# Reshaping a minibinder against general stress protein CsbD

The target is general stress protein CsbD from Bacteroidota, possibly one domain of it: MGSTLNLKAPWEKVKELLKENDHTLTDDDLRYTPGQEDELLGRLQEKMKKDKQAVKEYIESISSNSAKAS

The starting design is a 93-residue minibinder: SDLKREILERFDKATSEFIEEEMEALKKASPEEREELIQDIINFMEARMEDFLAWVKEVVKSPEERRRIQEELREIMKERIRRKVEEILRRLN

Computed backbone of the complex, before any changes:
Amino acid sequence: MGSTLNLKAPWEKVKELLKENDHTLTDDDLRYTPGQEDELLGRLQEKMKKDKQAVKEYIESISSNSAKAS
Amino acid sequence: SDLKREILERFDKATSEFIEEEMEALKKASPEEREELIQDIINFMEARMEDFLAWVKEVVKSPEERRRIQEELREIMKERIRRKVEEILRRLN
């Protein structure tokens, strides 16, 4: 079961950026601890109407931006 | 106690799995690529450490107990990160 989210920044930072980019996302939508990636992606897949891979890539893009000063 | 044990188990599992996923690339990498990959692995592990410490903040209500647990876990996880980096280097040499 390799990692399904390749996050190189803490989730709290990624979560805040996600909410700023999409104000419809709530803290409940974005709850997560390491190991609960499938649950997170499933909730966001339904809410954002994107497949899980697209959601995963979006989140990882946000994570890469928060991990470095672009 | 159960919280600390569970966190450390999940931390070790997640970091070990990531390291194993990266090991073939590490073995094939040039010295410069290897250094970059190792830093990426360190960043991943440090981020996971912060994620678990944030979870303690959500679950433990007492500020004093929360701080004490976080302090202990951070120290343990940092040492485990160091040991895992040393083991990576041993496996590559």
């Amino acid at each position: 079961m390799g990692s399904t989210l390749n996050l190189k920044a803490p989730w709290e930072k990624v979560k805040e950026l996600l909410k700023e980019n999409d104000h419809t996302l709530t803290d409940d939508d974005l709850r997560y601890t390491p190991g609960q990636e499938d649950e997170l992606l499933g909730r966001l897949q339904e809410k954002m109407k994107k497949d899980k891979q697209a959601v995963k890539e979006y989140i990882e893009s946000i994570s890469s931006n928060s991990a470095k000063a672009s | 106690s159960d919280l600390k044990r569970e966190i450390l188990e999940r931390f070790d599992k997640a970091t070990s799995e990531f390291i194993e996923e990266e090991m073939e690339a590490l073995k094939k990498a040039s010295p410069e690529e290897r250094e970059e990959l190792i830093q990426d692995i360190i960043n991943f592990m440090e981020a996971r450490m912060e994620d678990f410490l944030a979870w303690v903040k959500e679950v433990v209500k007492s500020p004093e107990e929360r701080r004490r647990i976080q302090e202990e876990l951070r120290e343990i996880m940092k040492e485990r990160i160091r040991r895992k980096v040393e083991e990576i280097l041993r496996r590559l040499n």

Every structure and every effect on binding described here was computed, and none was measured in an experiment.

## Round 1

D40A + F44M + A47G left predicted affinity about level with the starting design, which remained the running best. All three positions lie in binder helix 2. Asp40 had formed a salt bridge with target Lys8, Phe44 had grazed target Leu5, Asn6 and Leu7, and Ala47 had rested against target Lys8, Ala9 and Pro10. The variant could not be placed with confidence, so the tie is weak evidence that these contacts were dispensable.

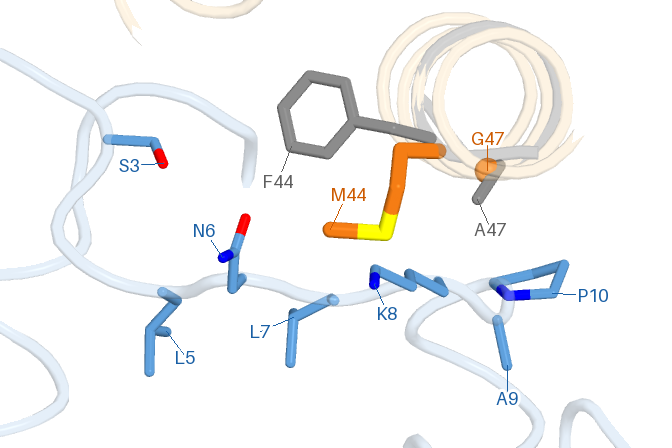
A47G and F44M are overlaid on the earlier pose near target Leu5 to Pro10, with old side chains gray, new ones orange and target residues blue. The close-ups each come from a single predicted structure, whose polar contacts are dashed; the description keeps to bonds found in a majority of the models.

## Round 2

E17A made no appreciable difference to the prediction and was not kept. Neither the glutamate nor the alanine at this position in binder helix 1 held a steady contact with the target, so the lost charge probably had little role at the interface.

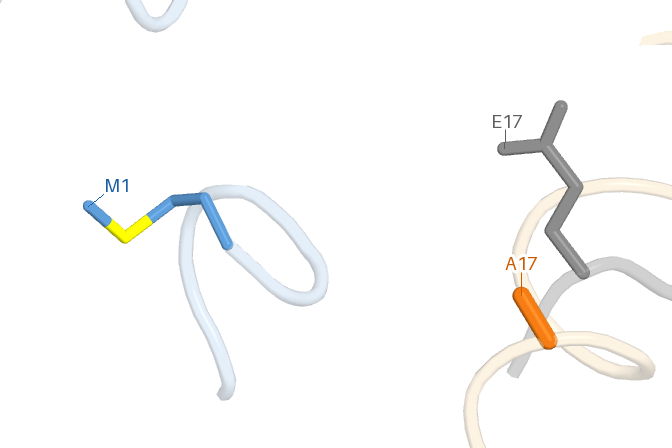
E17A is shown with target Met1.

## Round 3

With R10Q + E21I + A54E, predicted affinity decreased. Binder Arg10, in helix 1, had hydrogen-bonded to the backbone of target Pro34, whereas binder Glu21 and Ala54 had no lasting partners. The shorter, neutral glutamine may have failed to reach that backbone, but the variant's pose was uncertain and any of the three mutations could have contributed.

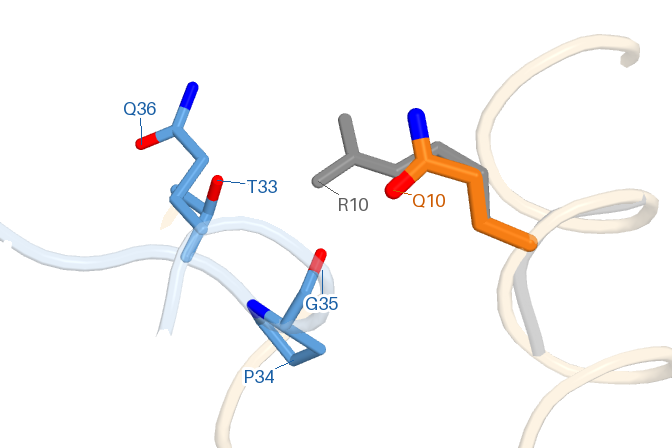
R10Q is superimposed on the earlier pose beside target Thr33 to Gln36.

## Round 4

R10A + F18K + A47R came out behind the starting design in the prediction, with no reliable pose. Alanine at binder position 10 could not supply the side-chain hydrogen bond to target Pro34, and lysine replaced the helix 1 ring that had leaned on target Asn6. At binder position 47, a long, positive side chain may have been a poor fit so close to target Lys8. These possible costs could not be separated.

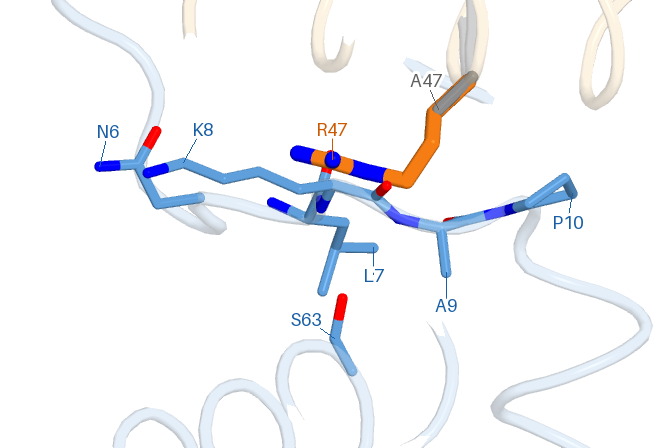
A47R is laid onto the earlier pose near target Asn6 to Pro10 and Ser63.

## Round 5

A14R increased predicted affinity and became the running best. Ala14, in binder helix 1, had made no steady contact, while the arginine reached across to hydrogen-bond with target Asn6. Because this was a lone mutation, the gain belonged to it. A long, flexible donor probably suited the target's N-terminal loop, since loops often leave polar groups available to a partner.

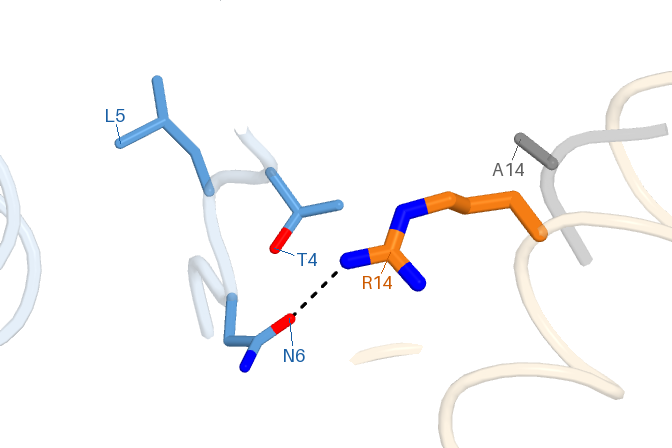
A14R appears alongside target Thr4, Leu5 and Asn6.

## Round 6

Predicted affinity decreased with F18N, and the mutation was dropped. The binder's Phe18 ring had packed against target Asn6, which the smaller asparagine only brushed. Binder Arg48 gained a hydrogen bond to the backbone of target Ala9, yet this evidently did not make up the difference. Lost packing may have mattered, as may asparagine's low tendency to form a helix.

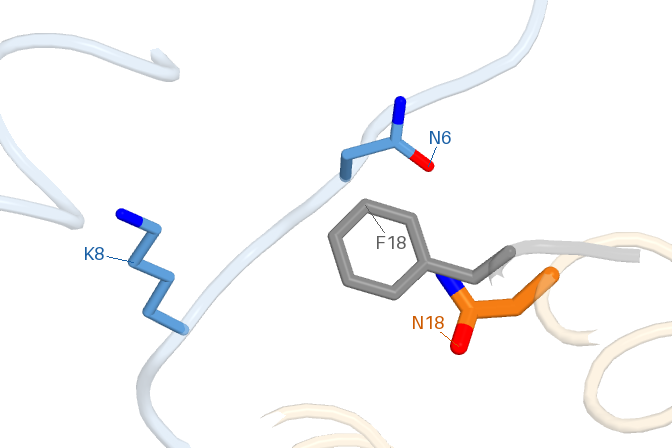
F18N is shown near target Asn6 and Lys8.

## Round 7

R14H + F44V fell behind the running best in the prediction. Both binder positions changed partners: His14 hydrogen-bonded to target Glu37 where arginine had bonded to Asn6, and Val44 lay against target Lys8 where phenylalanine had covered Asn6. Both therefore let go of the same target residue, a plausible source of the decrease, although neither mutation was tested alone.

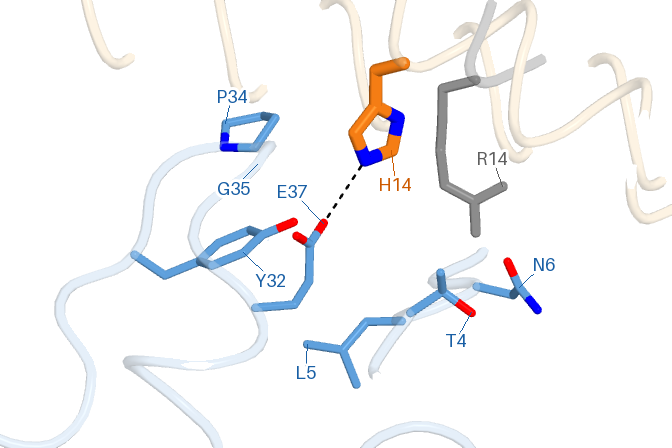
R14H is drawn with nearby target residues, including Asn6 and Glu37.

## Round 8

A47F + R48W brought a large decrease in predicted affinity. In binder helix 2, Ala47 had sat against target Ala9 and Pro10, and Arg48 had both packed on target Leu7 and hydrogen-bonded to its backbone. No dependable pose emerged for the variant. Two bulky aromatic side chains may have been too much where the helix ran close to the target loop.

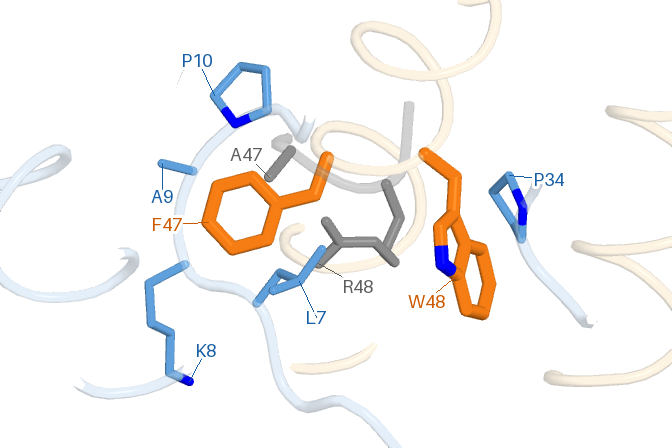
A47F and R48W are shown with target Leu7 to Pro10 and Pro34.

## Round 9

E21L + N43H + F52P came out far behind in the prediction, and its placement was unresolved. Binder Glu21 had only skimmed target Asn6, and binder Asn43 had lightly touched target Lys8 and Ala67, but binder Phe52 had packed against target Pro34. The proline was the natural suspect, though not an isolated one: it removed that ring and, lacking a backbone NH, could have distorted helix 2.

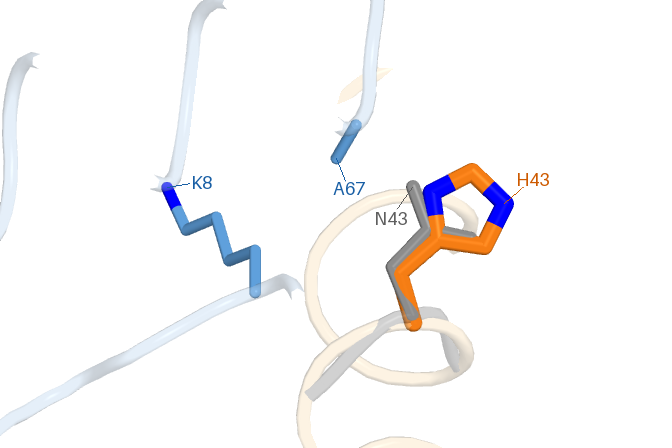
N43H is overlaid on the earlier pose next to target Lys8 and Ala67.

## Round 10

D51N decreased predicted affinity. Like the aspartate, the asparagine in binder helix 2 hydrogen-bonded to the backbone of target Trp11, and it added packing against target Trp11 and Pro34. Binder Asn43 also settled against target Lys8, while binder Arg48 lost its bond and packing with target Leu7. The contacts gave no clear explanation, though a charged carboxylate may have been a better acceptor for the backbone than a neutral amide.

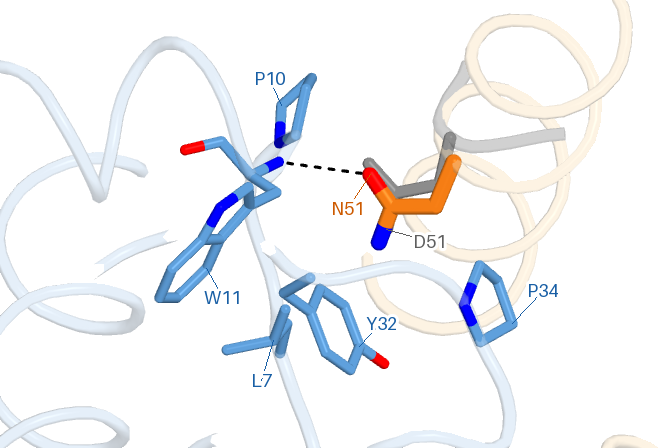
D51N is shown among target Leu7, Pro10, Trp11, Tyr32 and Pro34.

## Round 11

F18Q + F52W + W55Y came out ahead in the prediction, and all three mutations were carried forward. In binder helix 2, Trp52 spanned target Thr33 and Pro34, where phenylalanine had reached only Pro34, and Tyr55 preserved the packing on target Thr33. Aromatic faces pair well with proline rings, so the broader indole may have helped, although the credit could not be assigned.

The gain came despite binder Gln18 making only glancing contact with target Asn6, and binder Arg10 losing its bond to the backbone of target Pro34. A ring at position 18 was thus not essential in this combination.

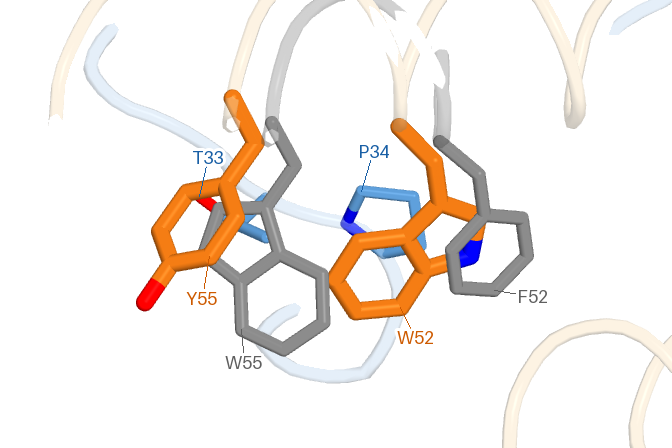
F52W and W55Y are shown with target Thr33 and Pro34.

## Round 12

Predicted affinity decreased steeply with R48M + E50I + D51T, which gave no trustworthy pose. Binder Arg48 had hydrogen-bonded to the backbone of target Leu7 and Ala9, binder Glu50 had lain against target Pro10, and binder Asp51 had bonded to the backbone of target Trp11. The variant removed all three charges and put two β-branched residues side by side in helix 2. Weaker polar contacts or a less stable helix could each have been responsible.

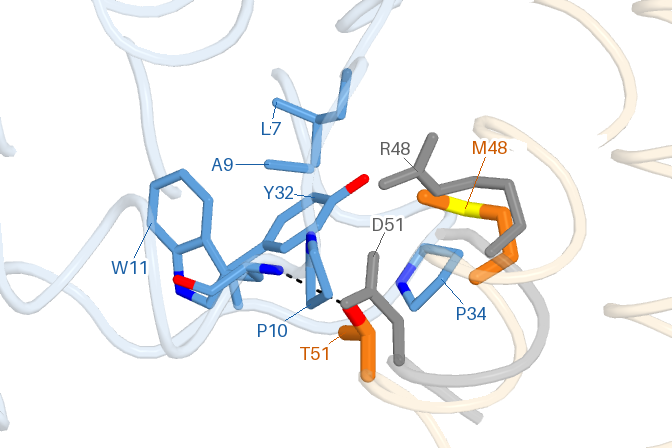
D51T and R48M appear with target residues including Leu7, Ala9, Trp11 and Pro34.

## Round 13

N43D + E50D + Y55K finished far behind the running best in the prediction. Binder Asn43 had been marginal beside target Lys8, while binder Glu50 and Tyr55 had packed on target Pro10 and Thr33, respectively. Aspartate offered less reach than glutamate, and lysine lacked tyrosine's flat face. With no convincing pose, these remained possible explanations only.

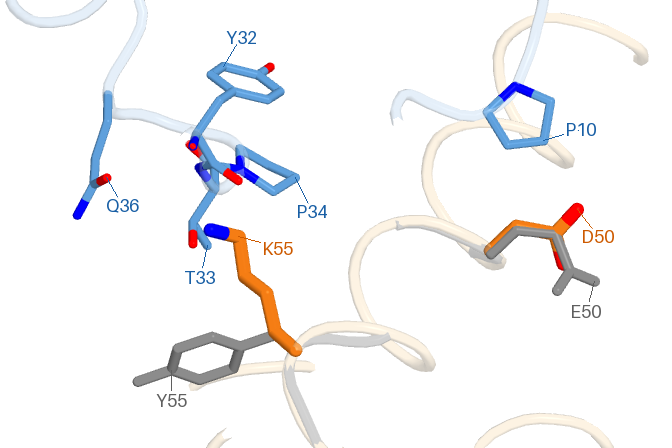
Y55K and E50D are superimposed on the earlier pose near target Pro10 and Tyr32 to Pro34.

## Round 14

F44Y + Y55K also produced a large decrease in predicted affinity and an uncertain pose. It added a hydroxyl to the binder ring that had packed on target Asn6 and again removed the ring beside target Thr33. Sharing Y55K with round 13 cast suspicion on the lysine, without clearing the mutations that accompanied it.

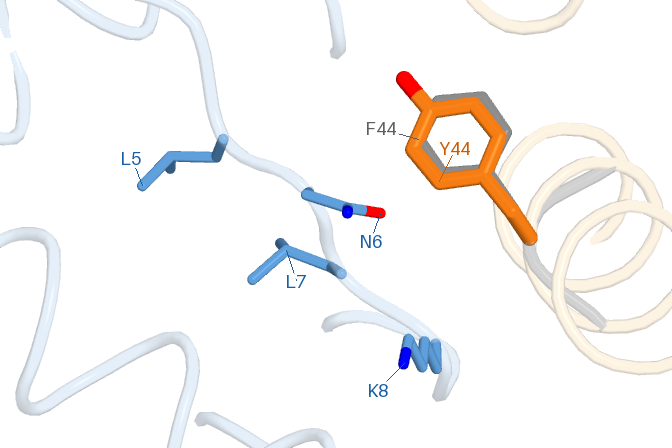
F44Y is laid onto the earlier pose beside target Leu5 to Lys8.

## Round 15

R48V + Y55N came out far behind in the prediction and could not be positioned reliably. Valine's side chain could not replace binder Arg48's hydrogen bonds to the backbone of target Leu7 and Ala9, and asparagine offered less surface to target Thr33 than binder Tyr55 had. Both new residues are also relatively poor helix formers, which may have added to the cost.

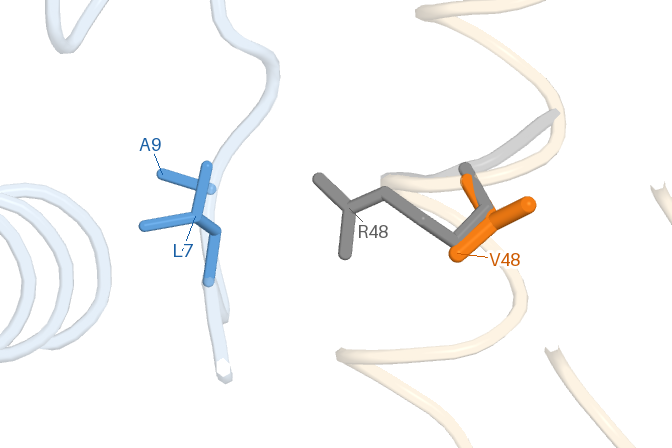
R48V is overlaid on the earlier pose with target Leu7 and Ala9.

## Round 16

With K4A + R14A, predicted affinity decreased. Binder position 4, in helix 1, had no steady target contact before or after. Binder Arg14, which in the running best hydrogen-bonded to the backbone of target Leu5, gave way to an alanine with no regular partner. This reversed the mutation from round 5, making position 14 the likelier cause.

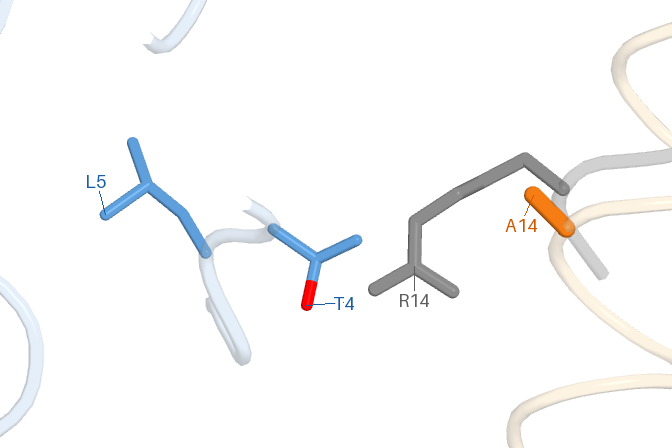
R14A is shown beside target Thr4 and Leu5.

## Round 17

R14H + R48L sharply decreased predicted affinity. Binder His14 merely grazed target Thr4 and lost the bond to the backbone of target Leu5. Binder Leu48 packed on target Pro34, giving up arginine's bonds to the backbone of target Leu7 and Ala9. Both positions had thus loosened their hold on the N-terminal loop, though their shares of the decrease were unknown.

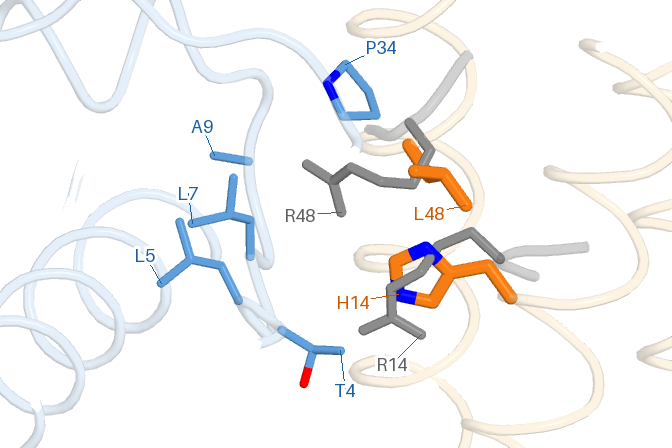
R48L and R14H are drawn with target Thr4, Leu5, Leu7, Ala9 and Pro34.

## Round 18

R48Q + E75R came out far ahead in the prediction and became the running best. Binder Gln48 packed on target Pro34 in place of arginine's contacts with target Leu7 and Ala9. Target Pro10 gained packing from binder Asp51 and lost it from binder Ala47. Position 75, in binder helix 3, made no steady target contact with either side chain.

The contacts did not account for so large a gain, especially as Leu48 had also reached target Pro34 in round 17. Glutamine's polarity, the retained Arg14 or an indirect effect of the charge reversal at position 75 might have made the difference. Arginine's backbone bonds at position 48 were evidently not required.

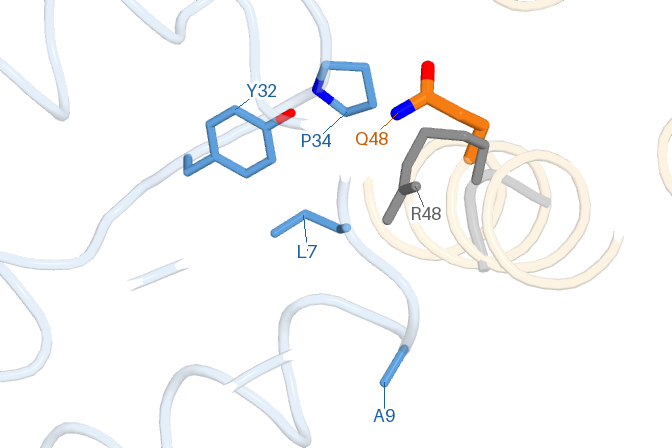
R48Q is shown with target Leu7, Ala9, Tyr32 and Pro34.

## Round 19

D40E + E50L + Y55V gave a large decrease in predicted affinity, with no credible pose, and was not kept. Binder Asp40, Glu50 and Tyr55 had packed on target Lys8, Pro10 and Thr33, respectively. Losing the ring at position 55 fitted the earlier pattern, but the longer acid at 40 and the lost charge at 50 could also have mattered.

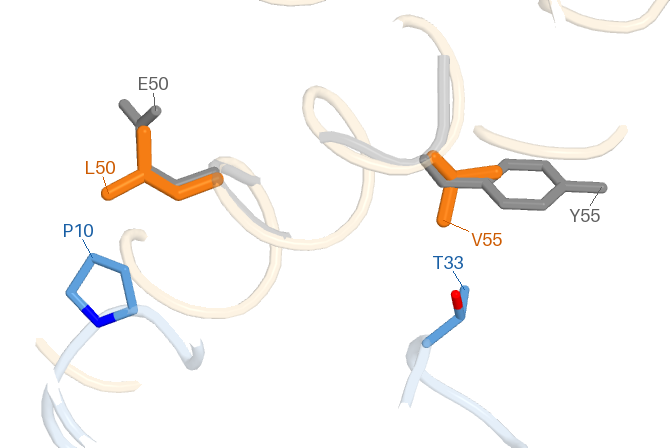
Y55V and E50L are superimposed on the earlier pose near target Pro10 and Thr33.

## The final design

The overall best came from round 18 and carried A14R + F18Q + R48Q + F52W + W55Y + E75R. It came out far ahead of the starting design in the prediction, with a confidently modelled interface.

Its sequence was: SDLKREILERFDKRTSEQIEEEMEALKKASPEEREELIQDIINFMEAQMEDWLAYVKEVVKSPEERRRIQEELRRIMKERIRRKVEEILRRLN

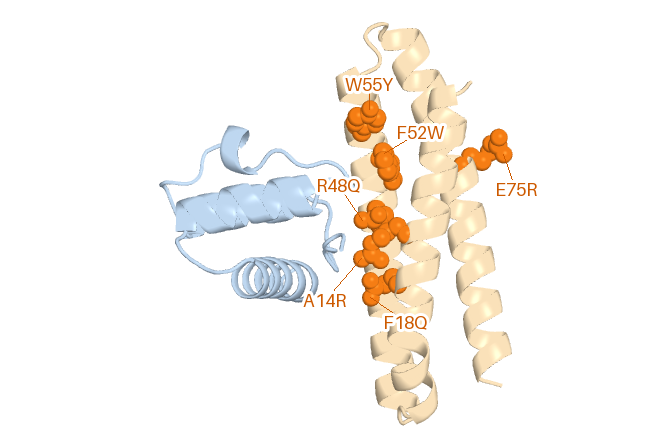
The whole final complex shows the target in pale blue and the binder in pale orange, with side chains that differ from the start as orange spheres.

## What this target wants from a binder

The predictions favored two binder helices engaging mainly loops of the target. From helix 1, Arg14 packed on target Thr4 and bonded to the backbone of Leu5, while Arg10 again bonded to the backbone of target Pro34 in the final model. A long donor at 14 had the most direct support.

Along binder helix 2, Phe44 covered target Asn6, Asp40 and Asn43 met target Lys8, the small Ala47 fitted against target Ala9, and Glu50 lay on target Pro10. Binder Asp51 bonded to the backbone of target Trp11 and was preferred over asparagine. Around target Thr33 and Pro34, the predictions favored aromatic Trp52 and Tyr55 together with Gln48, whose benefit was never separated from that of Arg75.

The predictions disfavored alanine or histidine at binder position 14, asparagine at 18 or 51, bulk at 47, hydrophobic residues at 48, proline at 52 and loss of the ring at 55. Apart from the two asparagines and the alanine at 14, these cautions rested on combined mutations, many without a dependable pose.